# Review of a minibinder against a Parcubacteria Nudix hydrolase

The starting design was a 77-residue minibinder that laid one strand and two helices against its target, a Nudix hydrolase domain-containing protein from the Parcubacteria group.

Target sequence: MMKIQRRKANFVPFRRTRGGVEVYLSQRSKIAKQFPDMWSFWGGGIEEGESPEQAMRREVKEELVYEFPLCTFFGIYYDTAPNEKHIFYAEVGDDFENEIEIKEGQGGKFFSRREIAGLLNLVPGDELALNDLFALLEGR

Starting design: MIEYDLTVENDDDPDDEYTFELPVDQLLRLAERKGVDTSDEDNQIDFIESETKKYYKAMGKNVTVTAEKLDDDDDDD

Modelled complex:
Amino acid sequence: MMKIQRRKANFVPFRRTRGGVEVYLSQRSKIAKQFPDMWSFWGGGIEEGESPEQAMRREVKEELVYEFPLCTFFGIYYDTAPNEKHIFYAEVGDDFENEIEIKEGQGGKFFSRREIAGLLNLVPGDELALNDLFALLEGR
Amino acid sequence: MIEYDLTVENDDDPDDEYTFELPVDQLLRLAERKGVDTSDEDNQIDFIESETKKYYKAMGKNVTVTAEKLDDDDDDD
């Protein structure tokens, strides 16, 4: 059976600390049907009639009860599900975790690049996009 | 752009099989970061199949993956 890429919109809040750039990831529910208990991007599927940014903003509002004034498109990444993932990022402030309300999964956490490299339960395939994103943000 | 056809067969369900085309330039960059010599096509195939098996195993499926590099020459002129 031929399978078609599913379109996804994903979002990565980030912050700058004395130790460098950190990204905010979501820990999936322990009872999730796919990738239980693993860390992944925020976001979800793009619905018919939505742009990737519209989908990202809808999902972020659902998952974090939060609206970003500005976000930046990072790029499109492919995985072997197969998914076509449209990834966005935005810088957040020190109050970010107090401003959001997490509605899905087990919660969120900021990770340094070193912590991501040691993370055994990162959703497979997300490592590449994260490595590229850290390279971009650290070079700025 | 480097593309492969991937056939994924569920080892536990013969009716759960599918094929898709995948741009692999990103996977090959990951392979290079891990020290794989991607100038060797057999190494490309091995890495793509291994990462795909890992992906599906994380979703609870044991799969057999066959990766076939697509010719980027235009054969249908």

The binder's second strand ran along the target's N-terminus, with F20 resting on target K3, T80 and P82. On the first helix, Q26 hydrogen-bonded to the backbone of target I76 and Y78, while R29, R33 and K34 formed salt bridges with target D132 and E127. The second helix covered the target's loops around F35, T80 and P124.

All structures and binding effects described here were computed, not measured. Each round mutated the best design so far, called the template.

## Round 1: P23->W, T52->N, Y56->V

With P23->W, T52->N and Y56->V, predicted affinity decreased sharply, and no reliable pose emerged. Binder P23 had rested on target Y78, and T52 on target T80. Valine could not reproduce the hydrogen bonds from Y56 to the backbone of target T80 and A81, though any of the mutations may have been responsible.

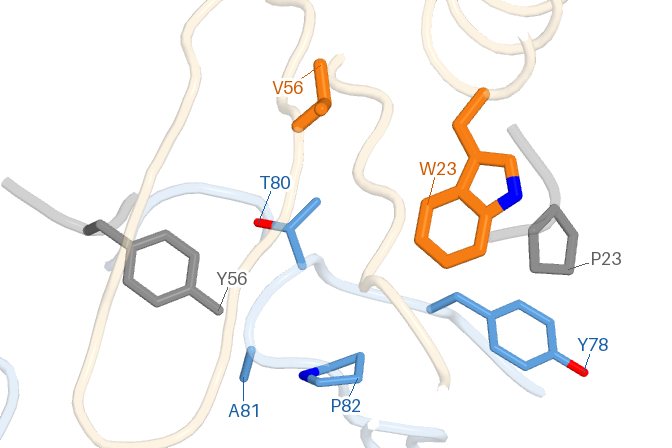
P23->W and Y56->V overlaid on the template's pose near target Y78, T80 and A81, with old side chains gray, new ones orange and target residues blue. Dashes in these pictures mark polar contacts in a single prediction; some don't hold up in repeat predictions, and the text doesn't count them.

## Round 2: T19->I, T52->Y, Y55->E

The modelled interface deteriorated badly after T19->I, T52->Y and Y55->E, leaving the binder's placement uncertain. T19 had paired with target M1 and K3 through its backbone. Tyrosine at 52 may have crowded target T80, while glutamate at 55 replaced a ring that hydrogen-bonded to target D79 with a charge likely to repel it.

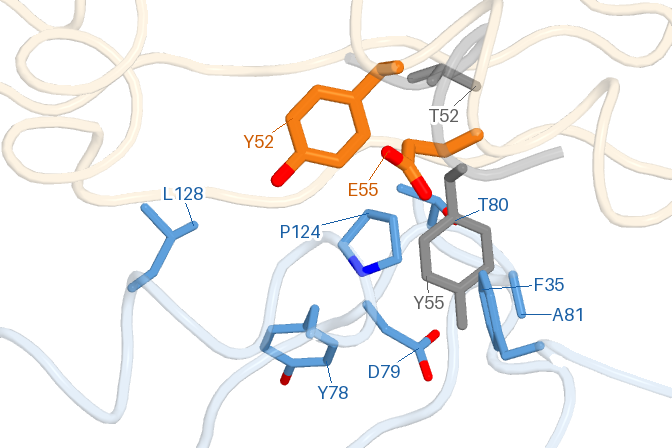
Y55->E and T52->Y near target F35, D79, T80 and P124.

## Round 3: R29->M, T52->S, A58->L

Predicted binding was greatly reduced by R29->M, T52->S and A58->L, and no dependable pose was found. Methionine could not keep R29's salt bridge to target D132, and serine offered target T80 less surface. Leucine may have been too large where A58 met target F35, M38 and P124.

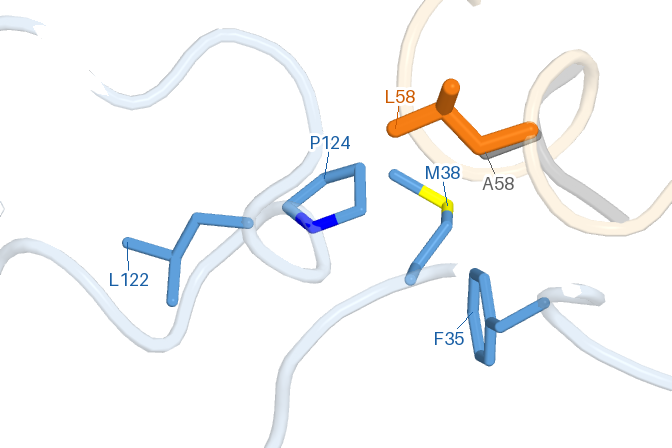
A58->L overlaid on the template's pose near target F35, M38 and P124.

## Round 4: E51->Y

E51->Y increased predicted affinity. On the second helix, the glutamate had made no lasting contact, whereas the tyrosine lay against target T80 and hydrogen-bonded to the backbone of target G125. A ring with a polar tip apparently suited this surface. The variant became the template.

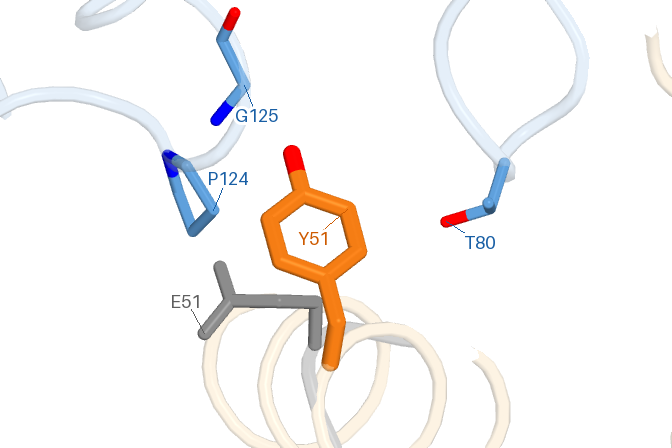
E51->Y beside target T80, P124 and G125.

## Round 5: E17->L, F20->Y, A58->S

After E17->L, F20->Y and A58->S, predicted affinity fell steeply. Position 17 only grazed target M1 in either form. Y20 gained a hydrogen bond to the backbone of target T80 but lost contact with target K3, and S58 merely brushed target F35 and P124, where alanine had packed. The new bond evidently did not offset the looser fit.

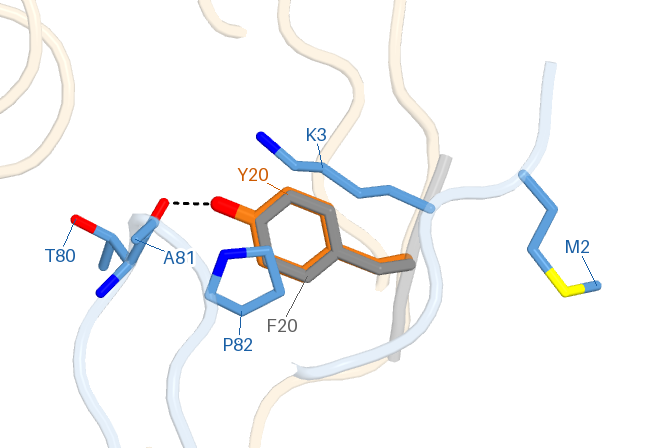
F20->Y among target K3, T80, A81 and P82.

## Round 6: R33->Y, Y55->E, Y56->R

R33->Y, Y55->E and Y56->R reduced predicted binding. Y33 stayed on target N131 without the like charge near target R113, and R56 preserved the hydrogen bonds to the backbone of target T80 and A81. E55 found new hydrogen bonds but left target A81 and P124 and placed its charge close to target D79, a plausible cost.

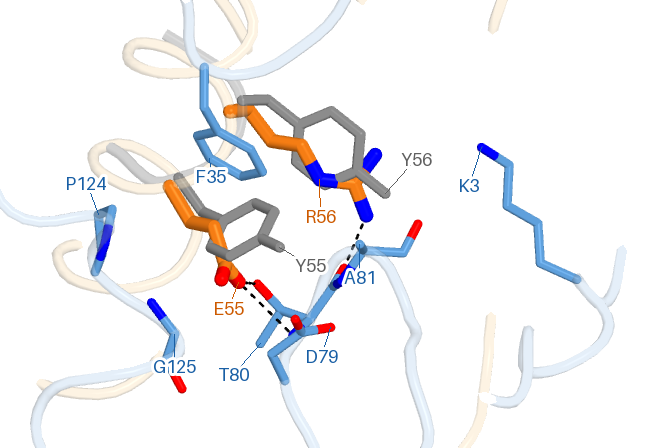
Y55->E and Y56->R near target F35, D79, T80 and A81.

## Round 7: A58->G

Predicted binding was essentially unchanged by A58->G. Alanine's packing against target F35 and P124 gave way to a backbone-to-backbone hydrogen bond with F35, apparently an even exchange. The template kept its alanine.

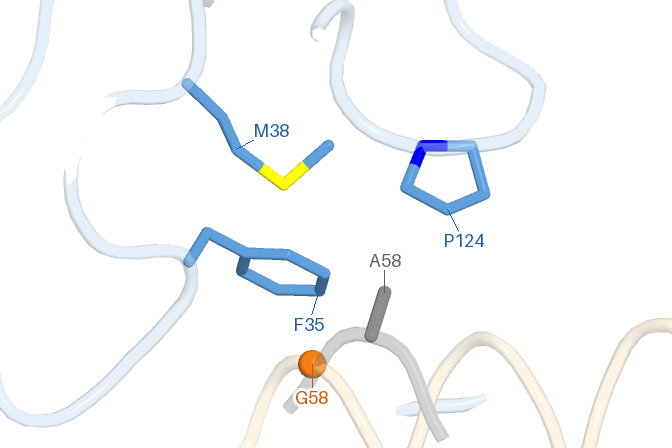
A58->G beside target F35, M38 and P124.

## Round 8: T19->E, A58->G, D73->T

The modelled interface improved with T19->E, A58->G and D73->T, and all three were carried forward. E19 retained the backbone pairing with target M1 and K3, G58 again bonded to target F35, and loop position 73 stayed clear of the target. Binder T52 gained a hydrogen bond to target T80. Since glycine alone had been neutral, the other mutations probably contributed, but the contacts did not show how.

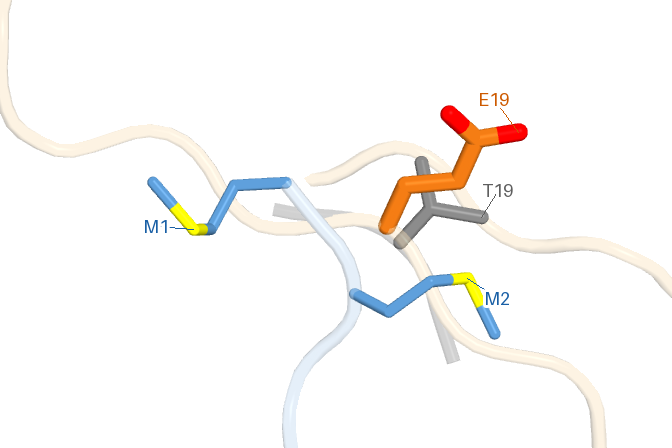
T19->E beside target M1 and M2.

## Round 9: L6->I, Y18->L, Y55->I

Predicted affinity increased with L6->I, Y18->L and Y55->I, giving a new template. On the first strand, I6 barely reached target T80, where leucine had packed. Position 18 moved from target K3 to I4, and binder E19 lost its backbone pairing. I55 kept target A81 and P124 but gave up the other tyrosine contacts, including the hydrogen bond to target D79, against which binder Y51 now packed. The smaller side chains may have let the helix settle better, though no mutation was tested alone.

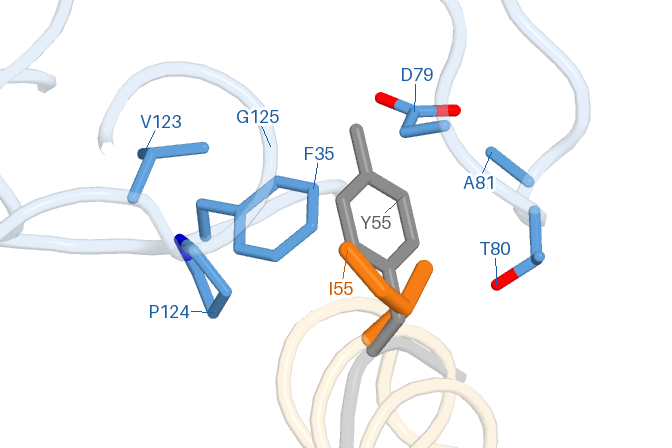
Y55->I among target F35, D79, A81 and P124.

## Round 10: L18->Q, R33->L, I55->L

L18->Q, R33->L and I55->L left predicted binding about the same and were not kept. Q18 exchanged packing on target I4 for a hydrogen bond to the backbone of target A81. L33 shed both the salt bridge to target D132 and the repulsion from target R113, while L55 reached further, to target F35, D79 and T80. Gains and losses may have cancelled.

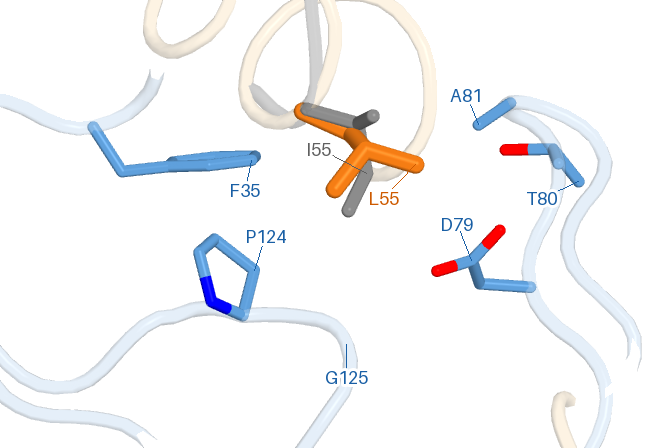
I55->L among target F35, D79, T80, A81 and P124.

## Round 11: F20->R

F20->R caused a large decrease in predicted affinity, with no trustworthy pose. The phenyl ring had packed on target T80 and P82, and a flexible, charged side chain was probably a poor substitute on that patch.

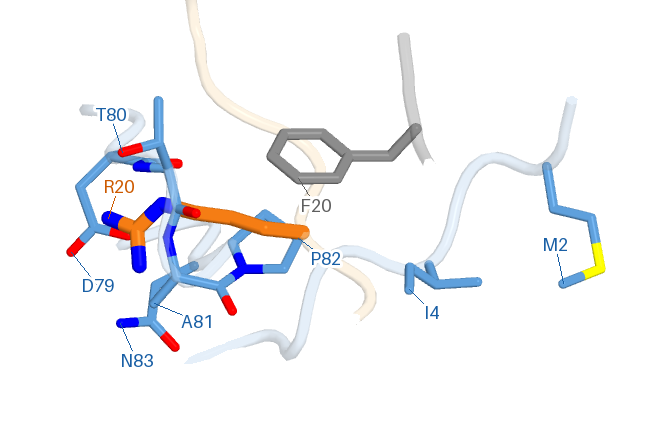
F20->R overlaid on the template's pose near target I4, T80 and P82.

## Round 12: L30->I, K34->I, I55->L

With L30->I, K34->I and I55->L, the modelled interface deteriorated severely and the pose became uncertain. L30 had packed on target E127 and L128, and K34 had formed a salt bridge with E127. Because L55 had been tolerated in round 10, suspicion fell on the altered shape and lost charge on the first helix.

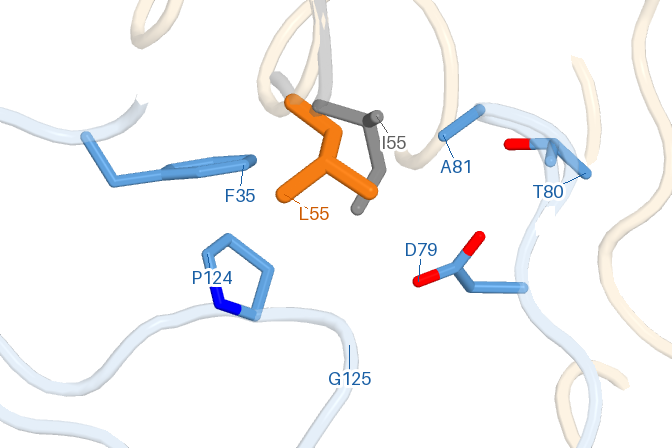
I55->L overlaid on the template's pose near target F35, A81 and P124.

## Round 13: F20->W

Predicted binding was much reduced by F20->W, and the binder could not be placed reliably. Tryptophan was still aromatic, but its larger ring may not have fitted against target T80 and P82.

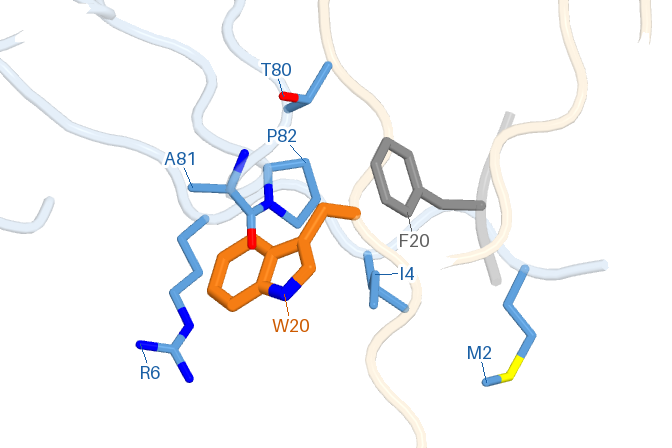
F20->W overlaid on the template's pose near target I4, T80 and P82.

## Round 14: F20->H

F20->H decreased predicted affinity drastically, again without a settled pose. Histidine offered target T80 and P82 a smaller, more polar ring. Every replacement tried here had added polarity, suggesting that the site preferred a wholly nonpolar ring of phenylalanine's size.

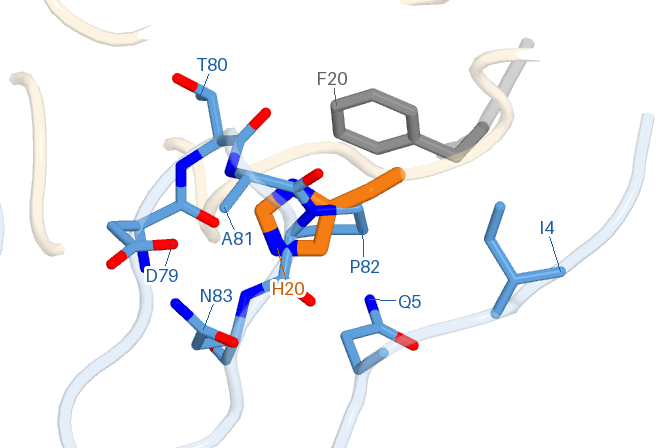
F20->H overlaid on the template's pose near target T80, A81 and P82.

## Round 15: T52->V, I55->L, Y56->F

T52->V, I55->L and Y56->F made the modelled interface deteriorate markedly, leaving no credible pose. Valine and phenylalanine roughly preserved shape but removed the hydroxyls that had bonded to target T80 and the backbone of target A81. Losing either bond might explain the result.

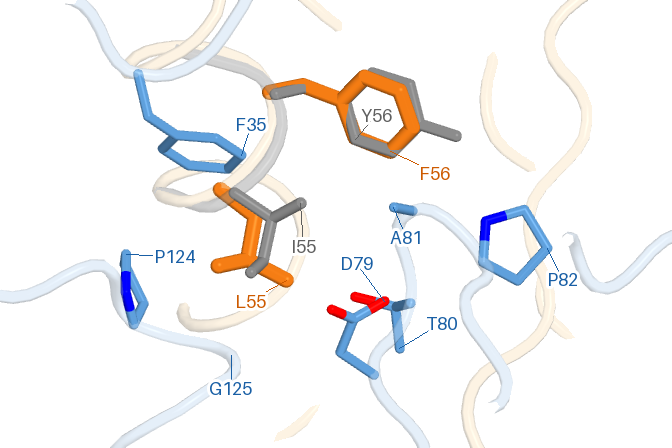
I55->L and Y56->F overlaid on the template's pose near target T80, A81 and P124.

## Round 16: Q26->E

Predicted affinity dropped sharply with Q26->E. Glutamine had hydrogen-bonded to the backbone of target I76 and Y78 and packed on target Y77 and L128; glutamate kept only the L128 contact. The likely cause was that a carboxylate, unlike an amide, cannot donate a hydrogen bond to a backbone carbonyl.

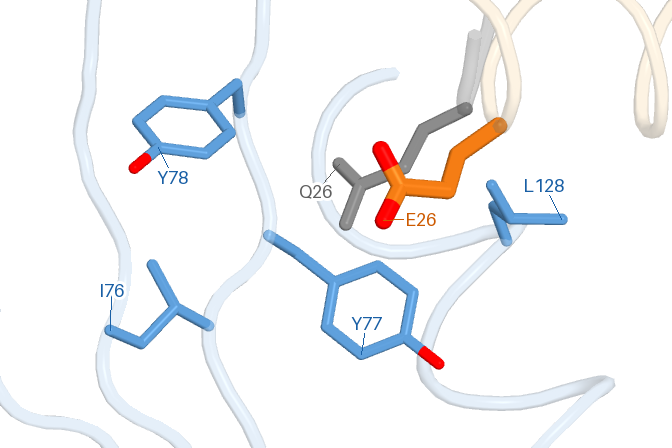
Q26->E beside target I76, Y77, Y78 and L128.

## Round 17: D5->R, L18->I, Y56->M

D5->R, L18->I and Y56->M produced no clear change in predicted binding, so the template stood. Position 5 lost a faint contact with target M1, and I18 only skimmed target I4, A81 and P82. M56 packed on target A81 without tyrosine's hydrogen bond, suggesting that this bond was dispensable and that T52->V was the likelier problem in round 15.

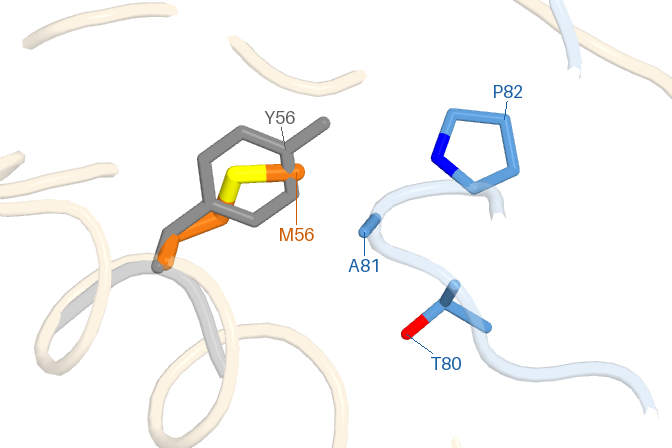
Y56->M beside target T80, A81 and P82.

## The final design

The round 9 template was the best overall, with a confidently modelled interface and far better predicted binding than the start. It carried L6->I, Y18->L, T19->E, E51->Y, Y55->I, A58->G and D73->T.

Final design: MIEYDITVENDDDPDDELEFELPVDQLLRLAERKGVDTSDEDNQIDFIESYTKKIYKGMGKNVTVTAEKLDDTDDDD

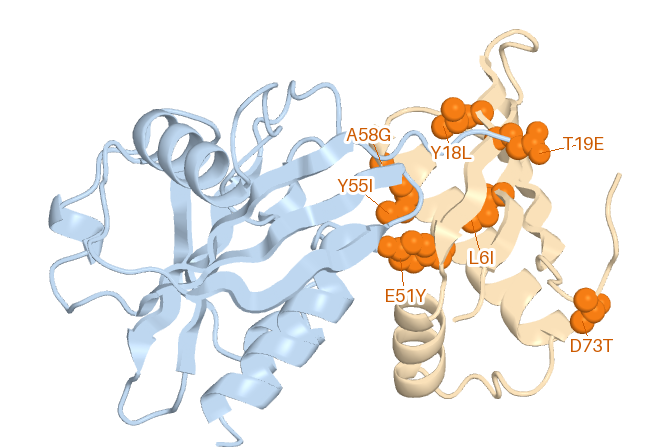
The final complex, with the target pale blue, the binder pale orange and side chains that differ from the start as orange spheres.

## What this target wants

The predictions favored phenylalanine at binder position 20, on target T80 and P82, and glutamine at 26, bonding to the backbone of target I76 and Y78. Every single substitution tried at either position was very costly. Tyrosine at 51, lying across target D79, T80 and P124, was the only gain traced to one mutation.

Evidence from combined mutations was less certain. It favored threonine at 52 against target T80, isoleucine or leucine at 55 on target A81 and P124, and glycine or alanine at 58 beside target F35. It also supported keeping binder R29, L30 and K34 against the target helix bearing E127, L128 and D132. Positions 18, 33 and 56 appeared more tolerant.

The predictions argued against polar or oversized replacements at binder position 20, acids at 26 or 55, anything larger than alanine at 58, and removing the positive charges at 29 and 34.